# Fitting a minibinder to a charged, polar surface

A surface rich in charged and polar groups poses a chemical problem: water already satisfies those groups, so a binder must replace the interactions it displaces. This site on the UPF0235 protein CCALI_00788, from Chthonomonas, mixes arginines, lysines and glutamates with exposed loop backbone and a few nonpolar side chains.

Target sequence: MPTGKASKGYTILKIRLTPRSDRNAIERYEEGKLYARVTASPVKGEANRALLLLLAEALEVPKSHMELIAGTTAREKVVRIEGIEAAELYEKLQRCLKSETD

Starting minibinder, 94 residues: SKQLLSSFPTLGYIDYRLQKALKKGDKKALIKVDDDFQDLNKEYNEYEESQPEVSEAMKEFEKLRDEFEKYKFDQIEDLAIEHAEEKKKKKLNQ

Computed backbone of the complex, before any changes:
């Protein structure tokens, strides 16, 4: 969580990741936590790399602006995203989760 | 396997240490608990990758581990984030 006092323009995103899934997808966002799935294995950082790629594509944020800062071996993860305000991030998430409609 | 059985007792001990550290407000012990949990996950993930399929014993362990992780994360989330950022700053200064 950014301090918020002299904002540096980053947002913290909490994630529950399901690895070894049948697809790479963002499923839902509930109570401040993003639920996602990736096909990649959870070993050797494969799932983590797939997660960051999925987020970059879905949120249209450069991968270089994202960093996994907690949960490197676990399903509960925390990603820091530079250059985006929390409100903008949540709007992007909402649009991404609605992409299946006209 | 013998490694899986060792991991089960280790998770229970990690949970015991978490409860003790929370009760005392022992920040250093909480950090150590999180570190040890990440090591347990690393060992299990490597073991699971080496297996042709997920056994019933493995499914039971995964359920317990996932429940523990949610509980642990909810209890010490801010501390874990702070600690991870502190480690990154030290690495950059080297």
């Amino acid at each position: 969580m950014p301090t918020g006092k002299a904002s540096k323009g980053y947002t913290i995103l909490k994630i529950r990741l399901t690895p070894r899934s049948d697809r790479n997808a963002i499923e839902r966002y509930e109570e401040g936590k993003l639920y996602a799935r990736v096909t990649a294995s959870p070993v050797k950082g494969e799932a983590n790399r797939a997660l960051l790629l999925l987020l970059a594509e879905a949120l249209e944020v450069p991968k270089s602006h994202m960093e996994l800062i907690a949960g490197t071996t676990a399903r509960e993860k925390v990603v820091r995203i530079e250059g985006i305000e929390a409100a903008e991030l949540y709007e992007k998430l909402q649009r991404c989760l609605k992409s299946e409609t006209d | 396997s013998k490694q899986l059985l060792s991991s089960f007792p280790t998770l229970g001990y990690i949970d015991y240490r978490l409860q003790k550290a929370l009760k005392k407000g022992d920040k250093k012990a909480l950090i150590k608990v999180d570190d040890d949990f990440q090591d347990l996950n690393k060992e299990y993930n490597e073991y699971e990758e080496s297996q042709p399929e997920v056994s019933e014993a493995m499914k039971e362990f995964e359920k317990l581990r996932d429940e523990f992780e949610k509980y642990k994360f909810d209890q010490i989330e801010d501390l874990a984030i702070e600690h991870a950022e502190e480690k990154k700053k030290k690495k950059l200064n080297q």

The binder's second helix lies against the target loops carrying R20, P42 and T73, while its third helix runs across the target's strands. All structures here, and every gain, loss or tie, are computed rather than measured. Mutations always name binder residues, and each variant is built on and compared with the best design so far.

## Variant 1: N41G

Is N41G predicted to bind more strongly or more weakly than the starting design?

Result: Neither; the two are about on par. In helix 2, N41 rests against target T73, which glycine only grazes. New contacts elsewhere, including a hydrogen bond from binder Q38 to the backbone of target T72, may compensate. The starting design stays.

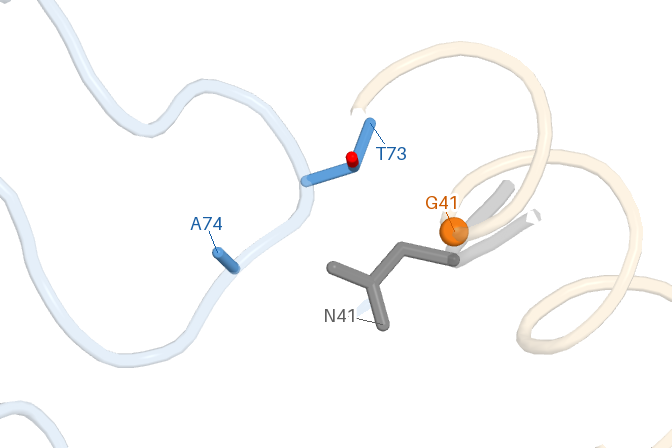
N41G beside target T73 and A74, with the old side chain gray, the new one orange and target residues blue. Here and below, any dashes link polar atoms that lie close in one sampled model; the text goes by what most predictions agree on, which may be fewer bonds.

## Variant 2: Q38E+E69D+K88R

Is binding to the target preserved in Q38E+E69D+K88R?

Result: No, predicted binding is reduced. Beforehand, binder Q38 hydrogen-bonds to target T73, binder E69 to the backbone of target R75 and E76, and binder K88 forms a salt bridge with target E67. The variant cannot be placed reliably, so its contacts cannot single out a cause. The set is dropped.

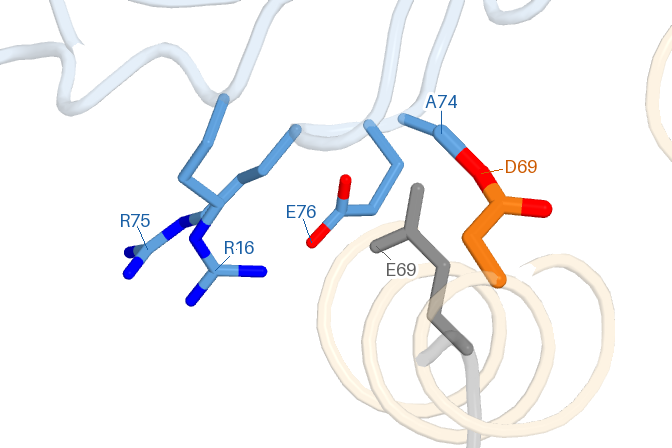
E69D near target R16, A74, R75 and E76.

## Variant 3: P9A+E69D+K88R

How would you characterise the binding outcome of P9A+E69D+K88R?

Result: Greatly improved predicted binding, and all three mutations carry forward. In helix 3, D69 keeps the backbone hydrogen bonds with a shorter side chain. Binder R88 pairs with both E67 and E82 of the target, though it nears the like-charged target R80. Position 9, in helix 1, makes no lasting target contact either way.

The contrast with variant 2 could mean that Q38E hurts, that P9A helps, or both.

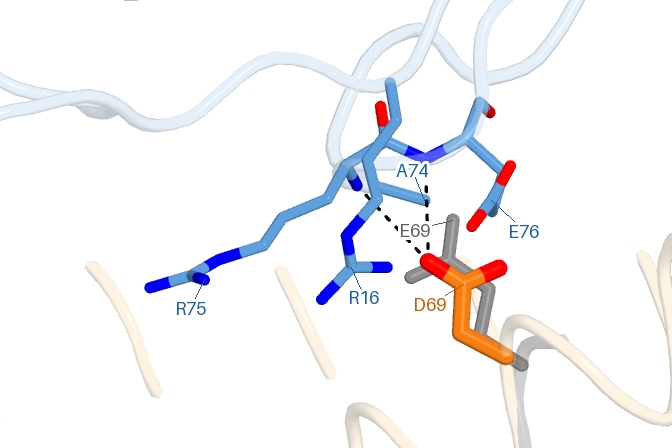
E69D with target R16, A74, R75 and E76.

## Variant 4: F37D

What consequence does F37D have for binding?

Result: Predicted binding becomes much weaker. F37, in helix 2, only brushes target A74, yet the aspartate variant has no dependable placement. So small a contact explains little; perhaps the ring supports the binder's own fold. F37 stays.

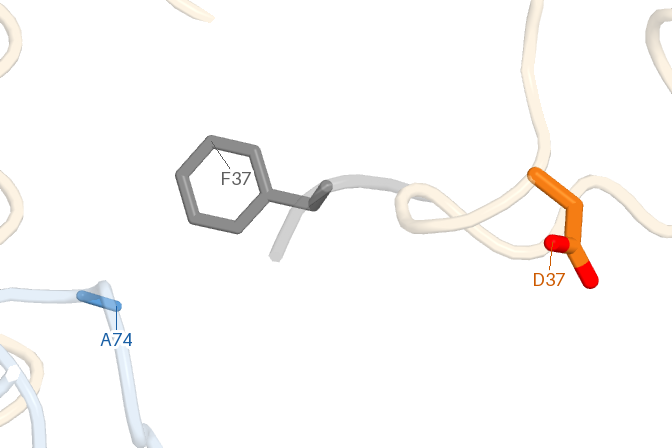
F37D laid onto the earlier design's pose, beside target A74.

## Variant 5: R88D

What is the expected binding outcome of R88D?

Result: Probably greatly diminished binding. Binder R88 forms salt bridges with target E67 and E82, and aspartate would put a negative charge near both acids. Repulsion is a plausible cause, although the variant's position on the target is uncertain. R88 stays.

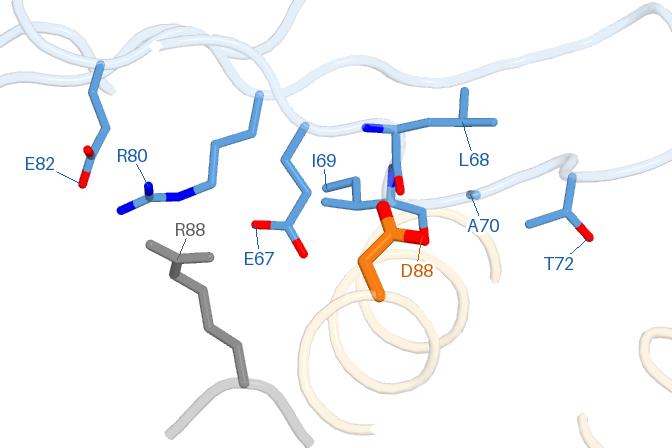
R88D laid onto the earlier design's pose, with target residues including E67, R80 and E82.

## Variant 6: D15F

Is D15F a stronger or weaker binder than the best design so far?

Result: Weaker, by prediction. Neither aspartate nor phenylalanine at this helix 1 position holds a steady contact with the target, so the interface does not explain the loss. D15 is retained.

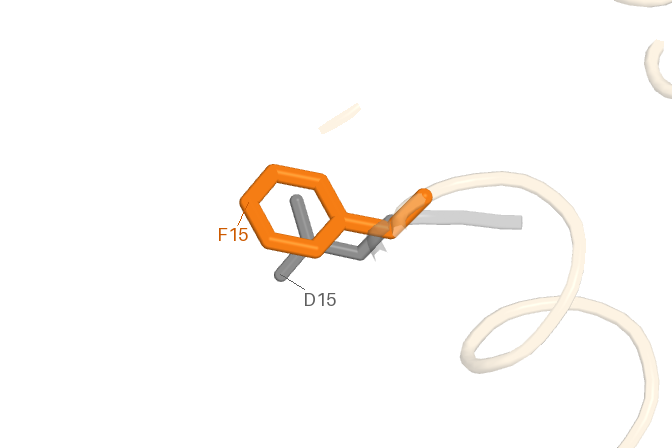
D15F, with no target residue close enough to be drawn.

## Variant 7: E49D

Is binding preserved in the E49D variant?

Result: No, it is predicted to be reduced. In helix 2, E49 pairs with target R20, hydrogen-bonds to target S41 and leans on target V43. Aspartate, one methylene shorter, loses the S41 bond, and binder Q38 also loses its bond to the backbone of target A74. Those losses may account for the drop in this design. E49 stays.

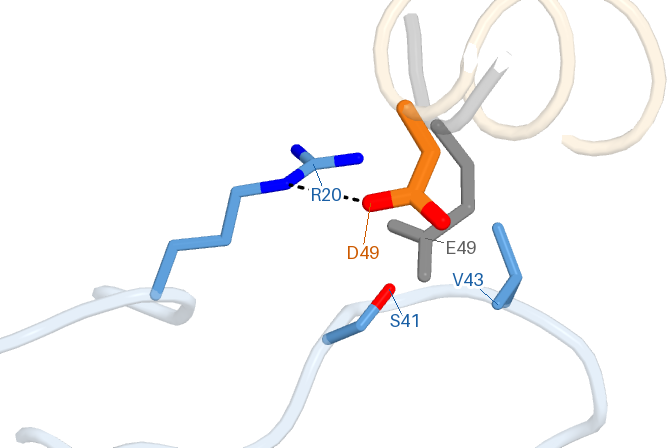
E49D beside target R20, S41 and V43.

## Variant 8: N45R

How would you describe the binding outcome of N45R?

Result: Severely impaired predicted binding. N45, in helix 2, sits against target P42, and with arginine there is no trustworthy bound arrangement. A long, positive side chain may be too bulky for the space beside this loop. N45 is kept.

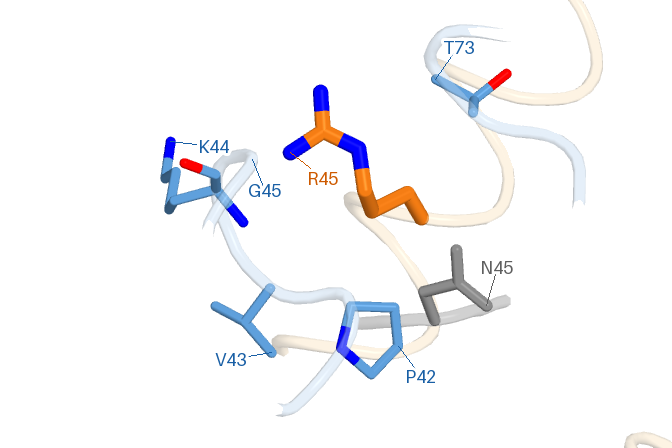
N45R among target P42, V43, K44, G45 and T73.

## Variant 9: D69E

What consequence does D69E have for binding?

Result: Modelled binding becomes weaker. Glutamate keeps the hydrogen bonds to the backbone of target R75 and E76 and touches more of the loop, including target A74, but binder E48 stops packing against target R20. The shorter acid may seat the binder better overall.

This reversal isolates one mutation from variant 3 and suggests that E69D contributes to that gain. D69 stays.

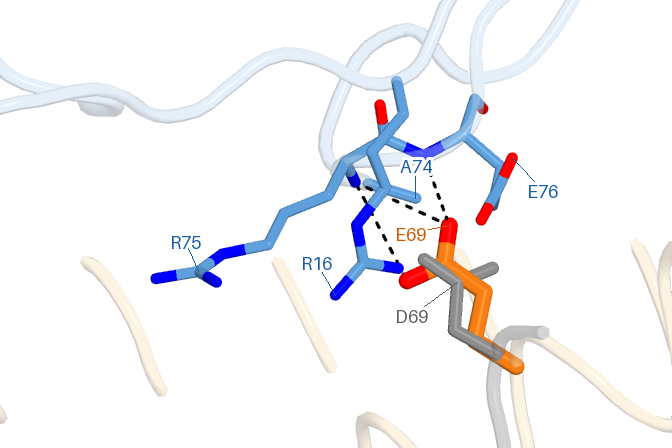
D69E near target R16, A74, R75 and E76.

## Variant 10: I81N

What is the expected binding outcome of I81N?

Result: Probably much weaker binding. I81, in helix 3, lies against target V78, one of the site's nonpolar side chains. The variant has no reliable placement, plausibly because a polar amide gains little from being buried against valine. I81 remains.

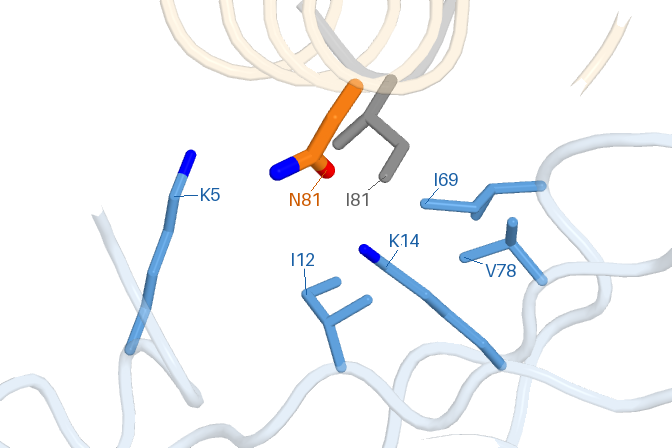
I81N laid onto the earlier design's pose, with target residues including I12, I69 and V78.

## Variant 11: N41E

Is N41E a stronger or weaker binder than the best design so far?

Result: Far weaker, as computed, and its bound position is unresolved. Binder N41 touches target T73, but glycine is tolerated in variant 1, so losing the amide is unlikely to be the main problem. Glutamate's added length or charge is the likelier cause. N41 stays.

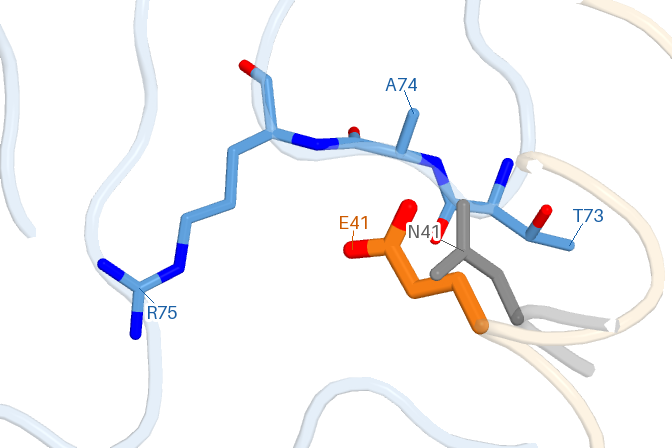
N41E laid onto the earlier design's pose, near target T73, A74 and R75.

## Variant 12: E48R

Is binding preserved in the E48R variant?

Result: Preserved and improved, by prediction, so R48 carries forward. In helix 2, E48 forms a salt bridge with target R20. Arginine still lies against R20 but brings like charges together, and the salt bridge from binder D66 to target R16 disappears.

One like-charge pairing (binder R65, target R75) also gives way to another (binder K70, target K33). Arginines can stack their flat ends, which might help, but the contacts do not clearly explain the gain.

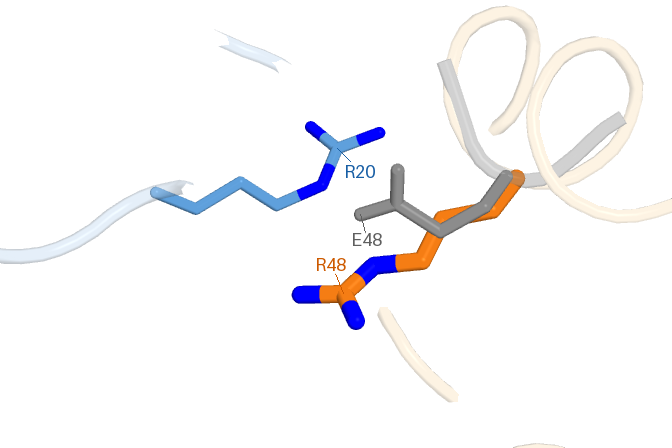
E48R beside target R20.

## Variant 13: E77S

How would you characterise the binding outcome of E77S?

Result: Improved predicted binding, and S77 is adopted. In helix 3, E77 forms a salt bridge with target K14. Serine hydrogen-bonds to that lysine instead, while binder D78 takes over the charge pairing. Binder F73 gains contact with target K33 and K77, although binder R88 loses its bridge to target E82. The smaller side chain may let its neighbours fit more closely.

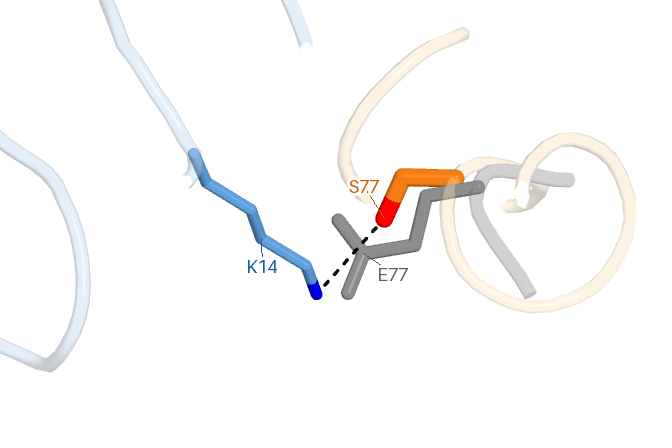
E77S beside target K14.

## Variant 14: Q38D

What does Q38D do to binding?

Result: Predicted binding becomes weaker. Q38, in helix 2, rests on target G71 and hydrogen-bonds to the backbone of target T72, T73 and A74. Aspartate retains bonds only to T73. It is shorter and lacks the amide's hydrogen-bond donor, which probably makes it a poorer partner for this loop. Q38 stays.

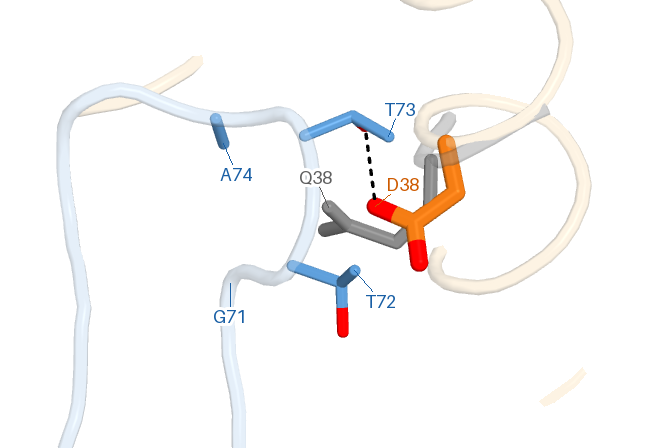
Q38D along target G71, T72, T73 and A74.

## Variant 15: D78R

What is the expected binding outcome of D78R?

Result: Probably sharply diminished binding. D78, in helix 3, now supplies the salt bridge to target K14. Arginine would turn that attraction into repulsion, a likely explanation, though the variant gives no dependable complex to inspect. D78 is kept.

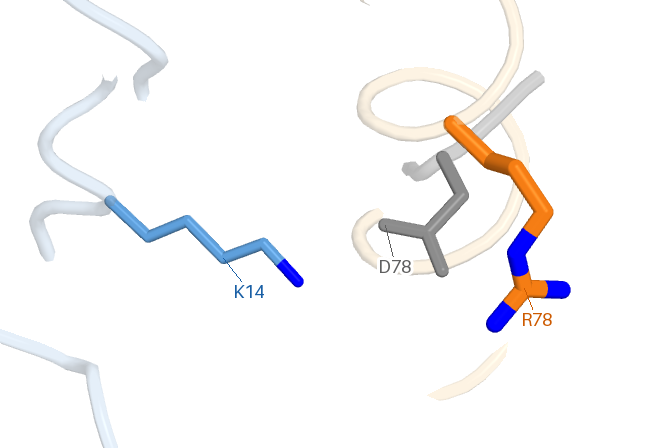
D78R beside target K14.

## Variant 16: D66E

Is D66E a stronger or weaker binder than the best design so far?

Result: Weaker in the prediction. D66, in helix 3, now pairs with target R75. Glutamate reaches both R75 and R16 of the target, while binder E85 loses contact with target Y10 and binder I81 gains one with target I69. An extra salt bridge may not repay the cost of ordering a longer side chain. D66 stays.

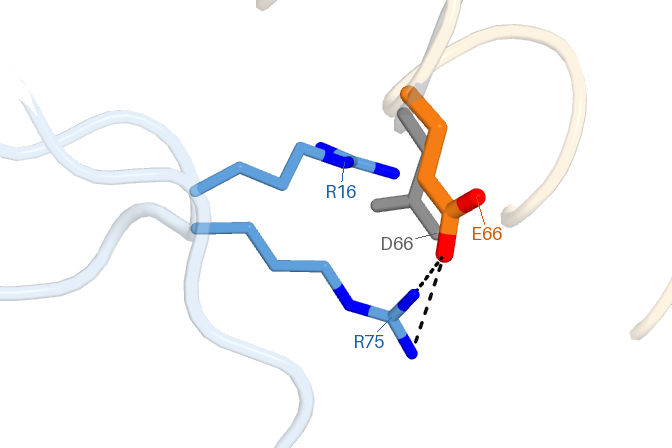
D66E with target R16 and R75.

## Variant 17: Q38I+N41D+D69L

Is binding preserved in Q38I+N41D+D69L?

Result: No, predicted binding is greatly reduced, and the binder's placement is uncertain. Binder Q38, N41 and D69 all meet the target stretch from G71 to E76. Isoleucine and leucine side chains cannot hydrogen-bond to its backbone, and N41D adds a charge beside target T73. Any of these could contribute, and none is kept.

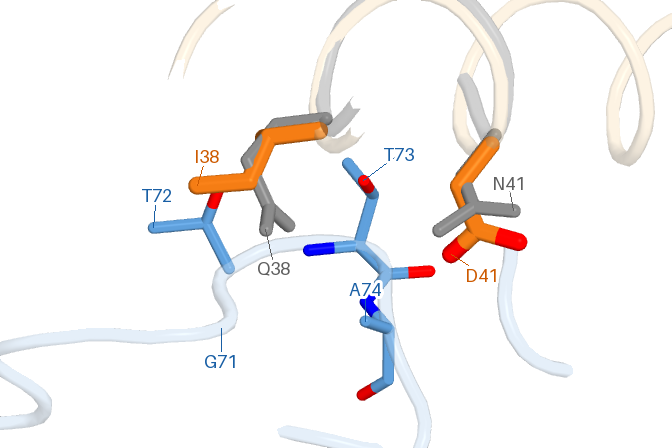
Q38I+N41D laid onto the earlier design's pose, near target G71, T72, T73 and A74.

## Variant 18: D69E

How would you describe the outcome of D69E with binder R48 and S77 in place?

Result: Impaired predicted binding. Glutamate again keeps its backbone hydrogen bonds and touches more of the loop. Meanwhile, binder Q38 loses its bond to target A74, and binder F73 its contact with target K77. As in variant 9, the extra length seems to disturb the fit elsewhere. D69 remains.

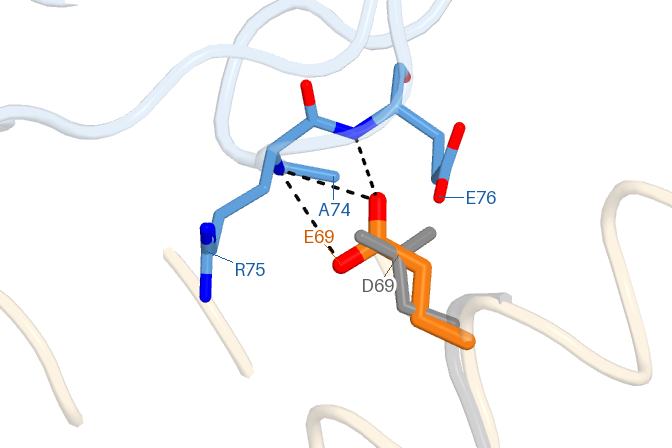
D69E beside target A74, R75 and E76.

## Variant 19: E49D

What consequence does E49D have with binder R48 and S77 in place?

Result: Essentially none; predicted binding is about unchanged. Aspartate keeps the contacts with target R20, S41 and V43, though binder E85 loses touch with target Y10. The surviving S41 hydrogen bond may explain the difference from variant 7. With no gain, E49 stays.

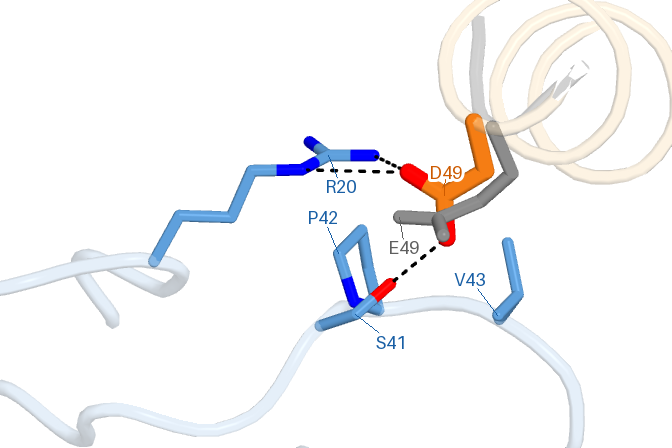
E49D near target R20, S41, P42 and V43.

## What this target wants from a binder

The best design overall is variant 13, which carries P9A+E48R+E69D+E77S+K88R and is predicted to bind far better than the start.

Final sequence: SKQLLSSFATLGYIDYRLQKALKKGDKKALIKVDDDFQDLNKEYNEYRESQPEVSEAMKEFEKLRDEFDKYKFDQISDLAIEHAEEKRKKKLNQ

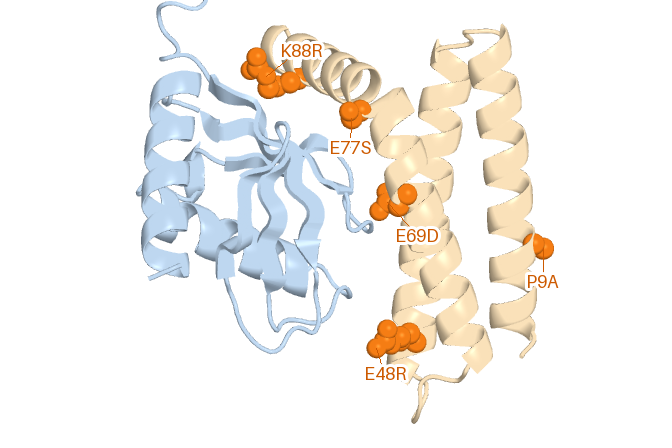
The final complex, with the target pale blue, the binder pale orange and side chains that differ from the start as orange spheres.

Along the target stretch from G71 to E76, the predictions favor hydrogen-bonding side chains of particular lengths: glutamine at binder position 38, and aspartate over glutamate at 66 and 69. Nearby, they favor compact, neutral residues, with asparagine at binder positions 41 and 45. Glycine is tolerated at 41 in the starting design.

Over the strands, they favor nonpolar cover, with binder F73 and I81 on target V78 and binder A84 on target I69, though only I81 is tested by mutation. Target K14 is best served by a small serine at binder position 77 beside an acid at 78. At target R20, the preferred pairing is binder R48 with an acid at 49, where glutamate is the safer length. Binder E85 and R88 both meet target R80 in the final design, where R88's earlier salt bridges are absent.

The predictions disfavor acids at binder positions 37 and 88, glutamate at 41, arginine at 45 or 78, asparagine at 81 and phenylalanine at 15. They also favor judging the whole fit, since a longer side chain that gains contacts locally can lose others across the interface.